# Substitutions in a minibinder against a Myxococcota serine protease

The target is a serine protease from Myxococcota.

Target sequence: MPVTVDNSGDIETFCQNSPVSVGDPIRLVFRAYEEATAPFNVRIRSPGGKVIFERVLRELPTGQPQSAPAVEFSASAAGEYRLEIKQLYGKQRGEAVLHVRLS

Starting binder: MSEQSQYLLSKVESLSKEHIADLKKVIKKGKISKEDRREVKRYPQRIGDWAQLFIVSFIKDFQ

A model of the two together, with the target as the first chain:
Amino acid sequence: MPVTVDNSGDIETFCQNSPVSVGDPIRLVFRAYEEATAPFNVRIRSPGGKVIFERVLRELPTGQPQSAPAVEFSASAAGEYRLEIKQLYGKQRGEAVLHVRLS
Amino acid sequence: MSEQSQYLLSKVESLSKEHIADLKKVIKKGKISKEDRREVKRYPQRIGDWAQLFIVSFIKDFQ
């Protein structure tokens, strides 16, 4: 299941396990390239617009794209998944469009 | 080269081109603003991150 990511804003989203194996979740890591103090809210919308994941991250990994995933979620359909990540007590934010294909 | 590796390489290439274009603009101006410094510092880190993903994918292509 190929996953490609188009980023905008201050925080970059990476899919570390594309192509995603059948039965595995999509594994995401985030990189902030400026000082960005946690916590952060992450929200993911399905291609139909429904919020399928929302969580407050108390830490943002400062590691490389191969570090432990910050977010895991399962895609039930192919299409465009829209992710927002926002710093709760600051101005850092990112948006990503995850293009999920079946093959 | 796999489709995943081609995608990741294209990300590295586009970011590198953007970085070079931004540097050329700063050189032509003859001075560097606070915002220019911010942009110039971010590109090497972004390029490095995408390049790491590319290398992992590229090595897998030989397995």
């Amino acid at each position: 299941m190929p996953v490609t990511v188009d980023n905008s804003g201050d925080i970059e989203t990476f899919c570390q396990n594309s192509p995603v194996s059948v039965g595995d979740p999509i594994r995401l890591v985030f990189r902030a390239y400026e000082e960005a103090t946690a916590p952060f809210n992450v929200r993911i919308r399905s291609p139909g617009g429904k919020v399928i994941f929302e969580r407050v991250l108390r830490e943002l990994p400062t590691g490389q794209p191969q570090s432990a995933p910050a977010v895991e979620f399962s895609a039930s359909a192919a299409g465009e998944y829209r992710l927002e990540i926002k710093q709760l007590y600051g101005k850092q934010r990112g948006e990503a469009v995850l293009h999920v294909r079946l093959s | 080269m796999s489709e995943q590796s081609q995608y990741l390489l294209s990300k590295v290439e586009s970011l590198s081109k953007e970085h070079i274009a931004d540097l050329k603009k700063v050189i032509k101006k003859g001075k560097i603003s606070k915002e220019d410094r911010r942009e110039v510092k971010r590109y090497p880190q972004r390029i490095g991150d995408w390049a790491q993903l590319f290398i992992v994918s590229f090595i897998k292509d030989f397995q």

All structures and outcomes here are computed, so each verdict reflects a prediction and not a measured affinity.

## p.Tyr7Val + p.Asp49Glu

What happens when the binder's Tyr7 shrinks to valine and its Asp49 lengthens to glutamate? Tyr7, on helix 1, touches target Thr4 and Val5. Asp49, on helix 2, forms a salt bridge with target Arg31, hydrogen-bonds to Tyr33 and lies against Phe14 and Pro65.

Predicted affinity decreases sharply, and the binder cannot be placed reliably. Either substitution could be responsible.

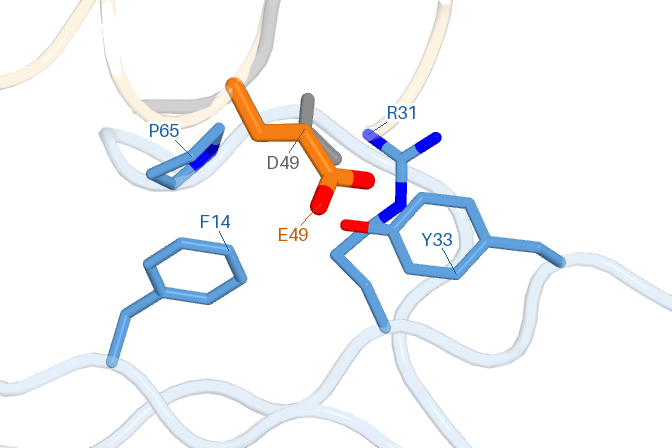
p.Asp49Glu overlaid on the parent's pose, with the old side chain gray, the new one orange, and target Phe14, Arg31, Tyr33 and Pro65 blue. Each close-up shows one of several predicted models, with close polar atoms joined by dashes; the discussion ignores those that don't recur across predictions.

## p.Tyr7Phe

Can binder Tyr7 do without its hydroxyl? It rests against target Thr4 and hydrogen-bonds to the Val5 backbone.

With phenylalanine, predicted affinity decreases greatly and no dependable complex emerges. Since the ring remains, the lost hydrogen bond is the likely cause.

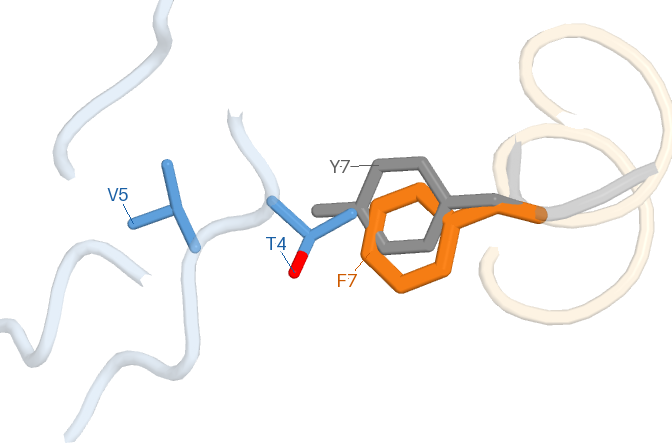
p.Tyr7Phe on the parent's pose, beside target Thr4 and Val5.

## p.Gln6Glu

Does a negative charge matter at binder Gln6, a helix 1 residue with no lasting target contact?

Predicted affinity is essentially unchanged, and the parent stays. Glutamate finds no steady partner either, which probably explains the indifference.

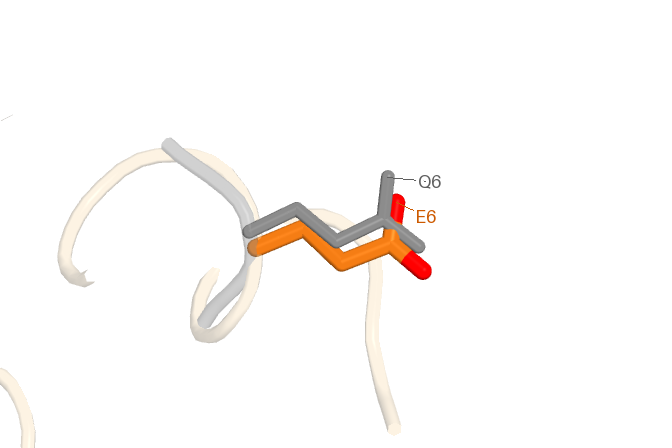
p.Gln6Glu, with no target residue near enough to draw.

## p.Gln4Asn

What does a shorter amide do at binder Gln4, which hydrogen-bonds to target Ser18 and touches Pro19 from helix 1?

Predicted affinity increases, and this variant becomes the parent. Asn4 keeps those contacts and adds a hydrogen bond to the Ser18 backbone, suggesting that its shorter reach suits this target loop.

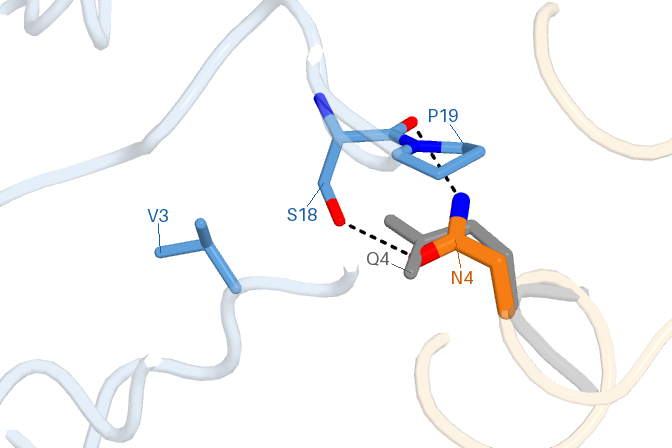
p.Gln4Asn near target Val3, Ser18 and Pro19.

## p.Arg42Gln

Can neutral glutamine replace binder Arg42? This helix 2 arginine leans on target Tyr33 and hydrogen-bonds to the Asp10 backbone.

A large decrease in predicted affinity follows, with no trustworthy binding mode. Arginine's length or charge may be needed beside this acidic stretch of the target.

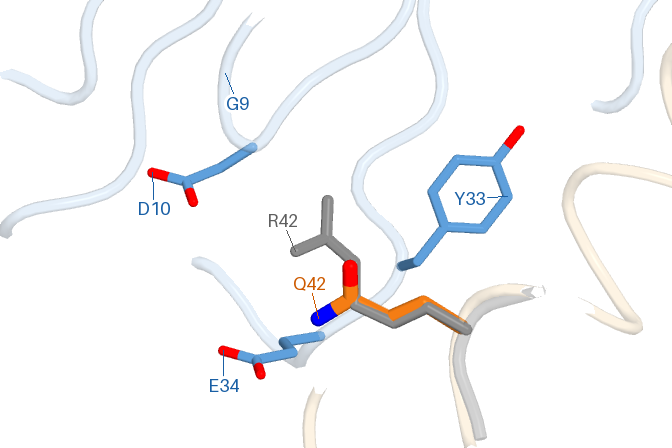
p.Arg42Gln on the parent's pose, with target Gly9, Asp10, Tyr33 and Glu34.

## p.Arg46Met + p.Asp49Gln + p.Leu53Asn + p.Val56Ile

How does helix 2 respond to broader change? Binder Arg46 and Asp49 pair with target Glu12 and Arg31, respectively. Binder Leu53 covers target Phe14 and Pro65, while Val56 meets target Gln66.

Predicted affinity decreases steeply, leaving the pose uncertain. Losing salt bridges and a hydrophobic contact could both contribute, but their effects cannot be separated.

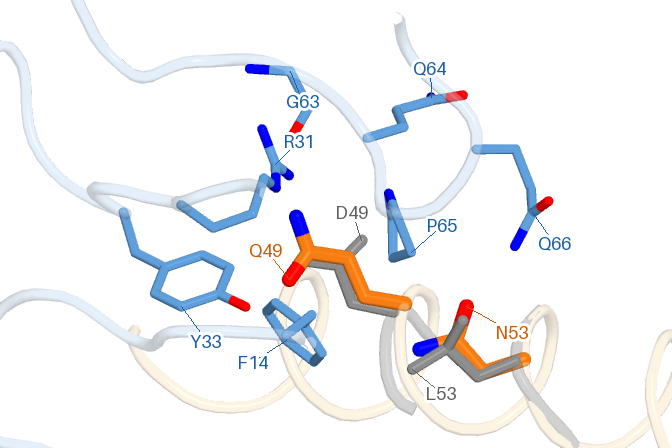
p.Asp49Gln + p.Leu53Asn on the parent's pose, facing target Phe14, Arg31, Tyr33 and Pro65.

## p.Lys11Glu + p.Arg42Glu

What if two positive charges turn negative? Binder Lys11, on helix 1, pairs with target Asp6 and hydrogen-bonds to the Val5 backbone. Binder Arg42 reaches target Asp10 and Tyr33.

The variant shows a large decrease in predicted affinity and no convincing fit. Repulsion from the target's aspartates is a plausible reason.

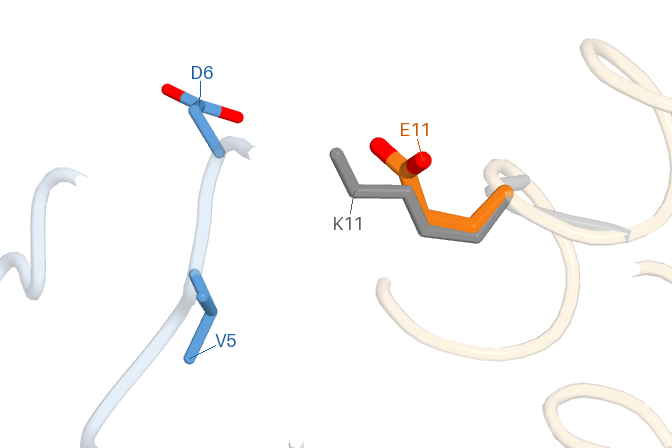
p.Lys11Glu on the parent's pose, beside target Val5 and Asp6.

## p.Gln52Tyr + p.Leu53His

How do aromatic rings fare late in helix 2? Binder Gln52 only grazes target Gln64, Pro65 and Gln66, while Leu53 sits against target Phe14 and Pro65.

The pair increases predicted affinity and is carried forward. Tyr52 settles against target Gln64 and Pro65, and His53 keeps leucine's contacts while hydrogen-bonding to the target's Gly63 backbone. Rings often stack well on proline, so a closer fit to this loop may explain the joint gain.

Elsewhere, target Pro65 gains contact with binder Val56 and loses it with Asp49. Binder Asn4 leaves target Pro19, and Arg42 shifts its backbone hydrogen bond from target Asp10 to Gly9.

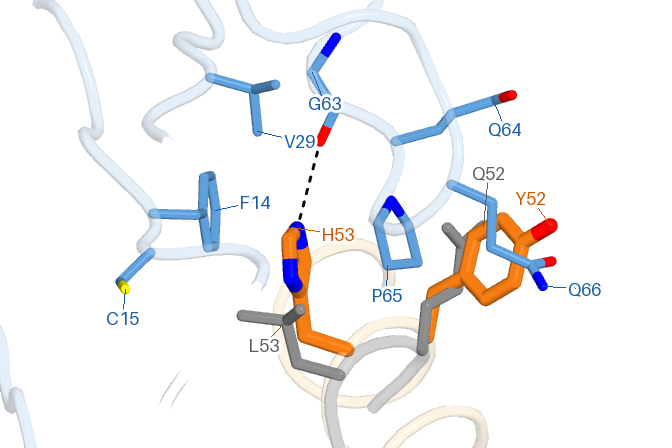
p.Gln52Tyr + p.Leu53His with target Phe14, Gly63, Gln64 and Pro65.

## p.Lys11Arg + p.Arg38Ile + p.Arg42Val + p.Arg46Gln

Can helix 2 give up three arginines while helix 1 gains one? Binder Lys11 pairs with target Asp6, Arg38 with target Asp10 and Glu34, and Arg46 with target Glu12. Binder Arg42 bonds to target Gly9.

Predicted affinity decreases heavily, and no reliable pose is found. The target's acidic patch probably needs positive partners, though no single substitution is isolated.

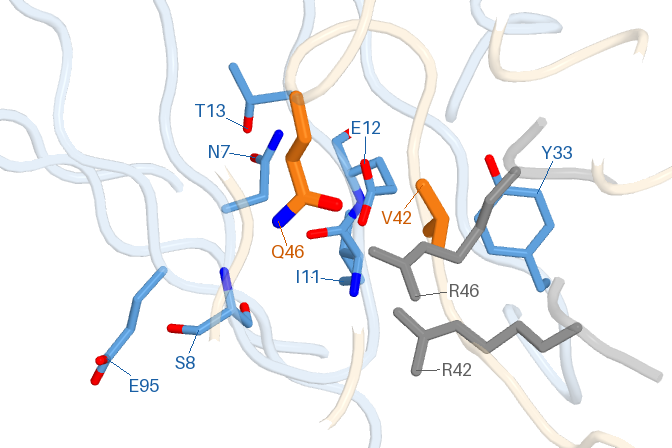
p.Arg42Val + p.Arg46Gln on the parent's pose, near target Asn7, Glu12 and Tyr33.

## p.Glu3Asp + p.Tyr7Ala + p.Arg38Phe + p.Lys60Tyr

What comes of substitutions spread across both helices? Binder Glu3 pairs with target Arg101, Tyr7 holds target Thr4 and Val5, Arg38 bridges target Asp10 and Glu34, and Lys60 just brushes target Gln16.

There is a sharp decrease in predicted affinity, with the docking unresolved. Removing the Tyr7 hydroxyl was costly alone and could suffice here, leaving the other effects unknown.

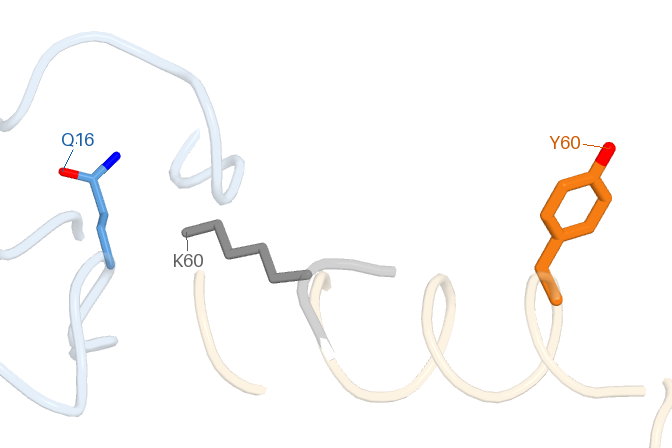
p.Lys60Tyr on the parent's pose, beside target Gln16.

## p.Glu3Trp + p.Tyr7Ile + p.Lys11Asp + p.Arg42His

Are these polar contacts replaceable? Binder Glu3 and Lys11 form salt bridges with target Arg101 and Asp6, while binder Tyr7 and Arg42 bond to the target backbone at Val5 and Gly9.

Predicted affinity decreases greatly, without a credible complex. Likely contributors include the missing tyrosine hydroxyl and an acid facing target Asp6.

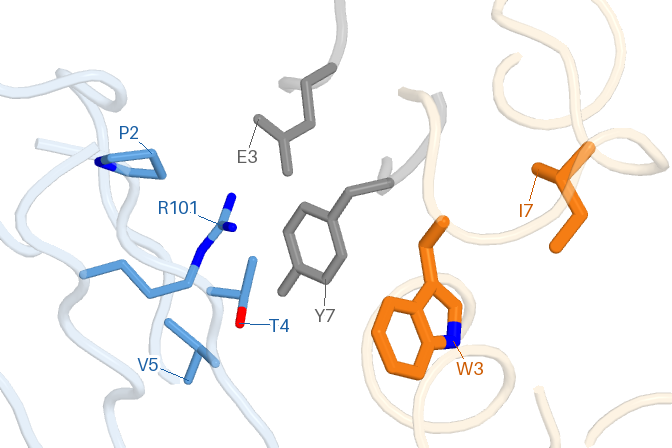
p.Glu3Trp + p.Tyr7Ile on the parent's pose, with target Pro2, Thr4, Val5 and Arg101.

## p.Lys11Val + p.Asp49Phe + p.Trp50Glu + p.His53Trp

What if the side chains around target Phe14 change, along with binder Lys11, the partner of target Asp6? Binder Asp49, Trp50 and His53 all touch Phe14, and Trp50 also hydrogen-bonds to target Glu12.

This combination strongly decreases predicted affinity and leaves placement in doubt. Glu50 may repel target Glu12, and the larger rings may crowd the site.

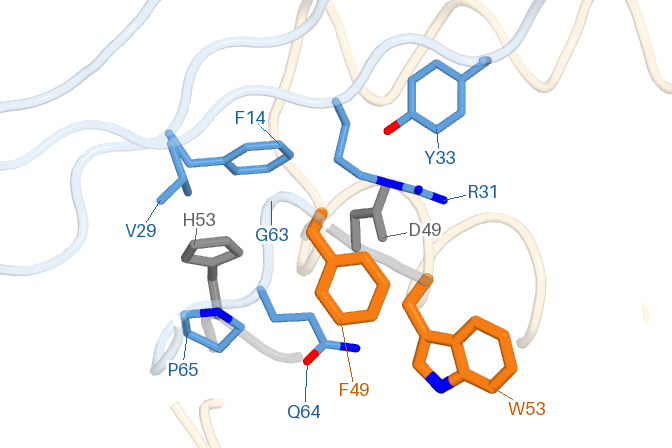
p.Asp49Phe + p.His53Trp on the parent's pose, near target Phe14, Arg31, Tyr33 and Pro65.

## p.Arg42Trp + p.Trp50Arg

Can arginine and tryptophan trade places on helix 2? Binder Arg42 bonds to target Gly9, and Trp50 engages target Glu12 and Phe14.

Predicted affinity decreases by a wide margin, and the variant has no well-defined pose. Net charge is conserved, so the location of each side chain appears to matter.

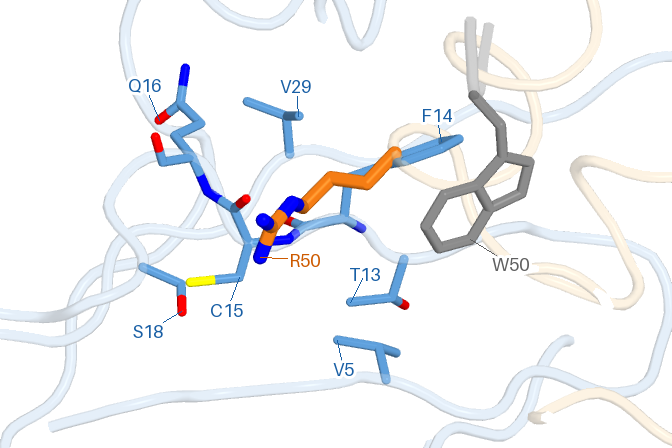
p.Trp50Arg on the parent's pose, near target Val5, Phe14 and Cys15.

## p.Ile32Val + p.Asp49Met

What happens when binder Asp49 becomes methionine and Ile32 becomes valine? Asp49 pairs with target Arg31, bonds to Tyr33 and touches Phe14. Ile32, in a binder loop, has no stable target contact.

Predicted affinity holds about level, so the parent is retained. Val32 remains unengaged, while Met49 lies across target Phe14, Arg31, Tyr33, Gly63 and Gln64. Its broader packing may offset the lost polar bonds.

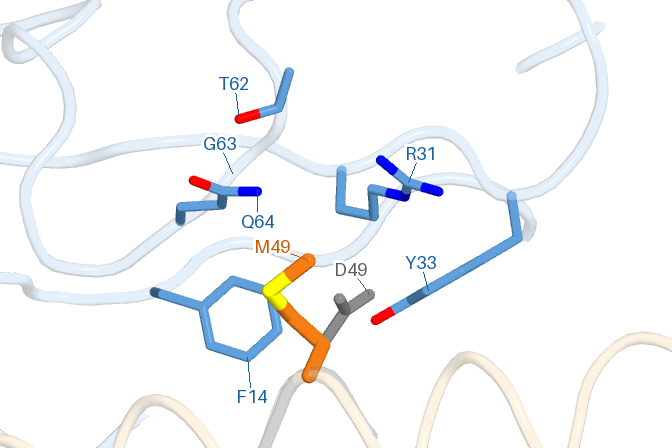
p.Asp49Met among target Phe14, Arg31, Tyr33, Gly63 and Gln64.

## p.Gln45Glu

How does an acid fare in place of binder Gln45, which rests on target Tyr33?

It brings a large decrease in predicted affinity and no reliable arrangement. The old contact does not explain this. Possibly Glu45 conflicts with the binder's own Asp49, a like charge one helical turn away.

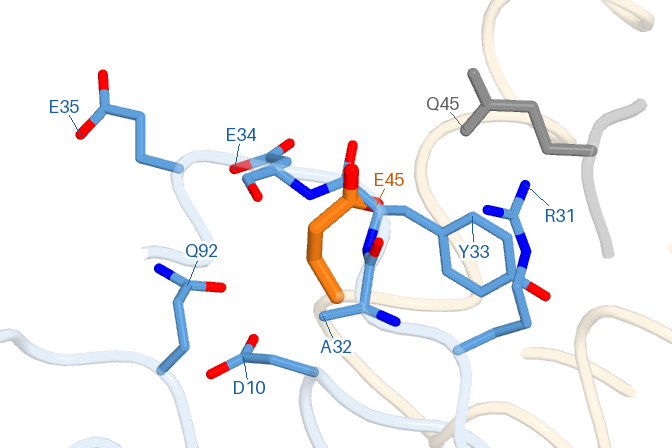
p.Gln45Glu on the parent's pose, near target Arg31, Tyr33 and Glu34.

## p.Asp22Leu + p.Gln45Glu + p.Asp49Met + p.Ala51Ser

What if Glu45 and Met49 arrive together, alongside Leu22 on helix 1 and Ser51 on helix 2? In the parent, Gln45 touches target Tyr33 and Asp49 pairs with target Arg31, while binder Asp22 and Ala51 have no persistent target contacts.

Predicted affinity increases, and all four substitutions are kept. Glu45 forms a salt bridge with target Arg31 while still touching Tyr33, and Met49 again spreads from target Phe14 to Gln64. Glu45 plausibly takes over the acid's role while methionine adds packing. Leu22 and Ser51 make no steady target contact, though indirect contributions remain possible.

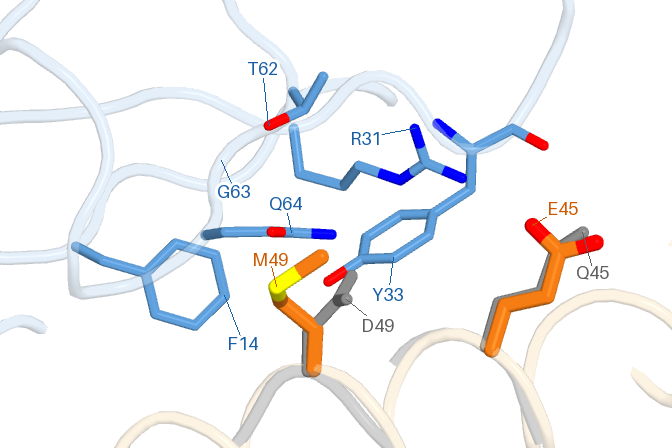
p.Gln45Glu + p.Asp49Met with target Phe14, Arg31, Tyr33, Gly63 and Gln64.

## What this target wants from a binder

The best design overall is: MSENSQYLLSKVESLSKEHIALLKKVIKKGKISKEDRREVKRYPERIGMWSYHFIVSFIKDFQ

It carries p.Gln4Asn + p.Asp22Leu + p.Gln45Glu + p.Asp49Met + p.Ala51Ser + p.Gln52Tyr + p.Leu53His. Its interface is confidently modelled, and its predicted affinity is far above the starting binder's.

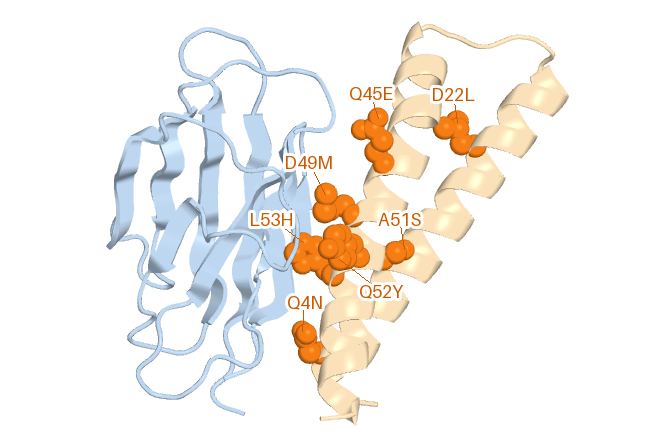
The final complex, with the target pale blue, the binder pale orange and side chains that differ from the start as orange spheres.

On binder helix 1, the predictions favor a short amide at position 4 for target Ser18, and tyrosine at 7 for the target's Val5 backbone. Binder Glu3 and Lys11 complement target Arg101 and Asp6, although neither is tested alone.

On helix 2, they favor arginines at 38, 42 and 46, facing the region around target Asp10, Glu12 and Glu34, with the most direct evidence for Arg42. Binder Met49, Trp50 and His53 pack around target Phe14, while binder Tyr52, His53 and Val56 cover the target's Pro65 loop. Target Arg31 seems best served by one acid, at binder position 45 when methionine occupies 49.

The predictions argue against removing the binder's Tyr7 hydroxyl, neutralizing or reversing its positive contacts, and placing acids at both 45 and 49. Charged replacements for Trp50 also fare poorly, though they appear only alongside other substitutions.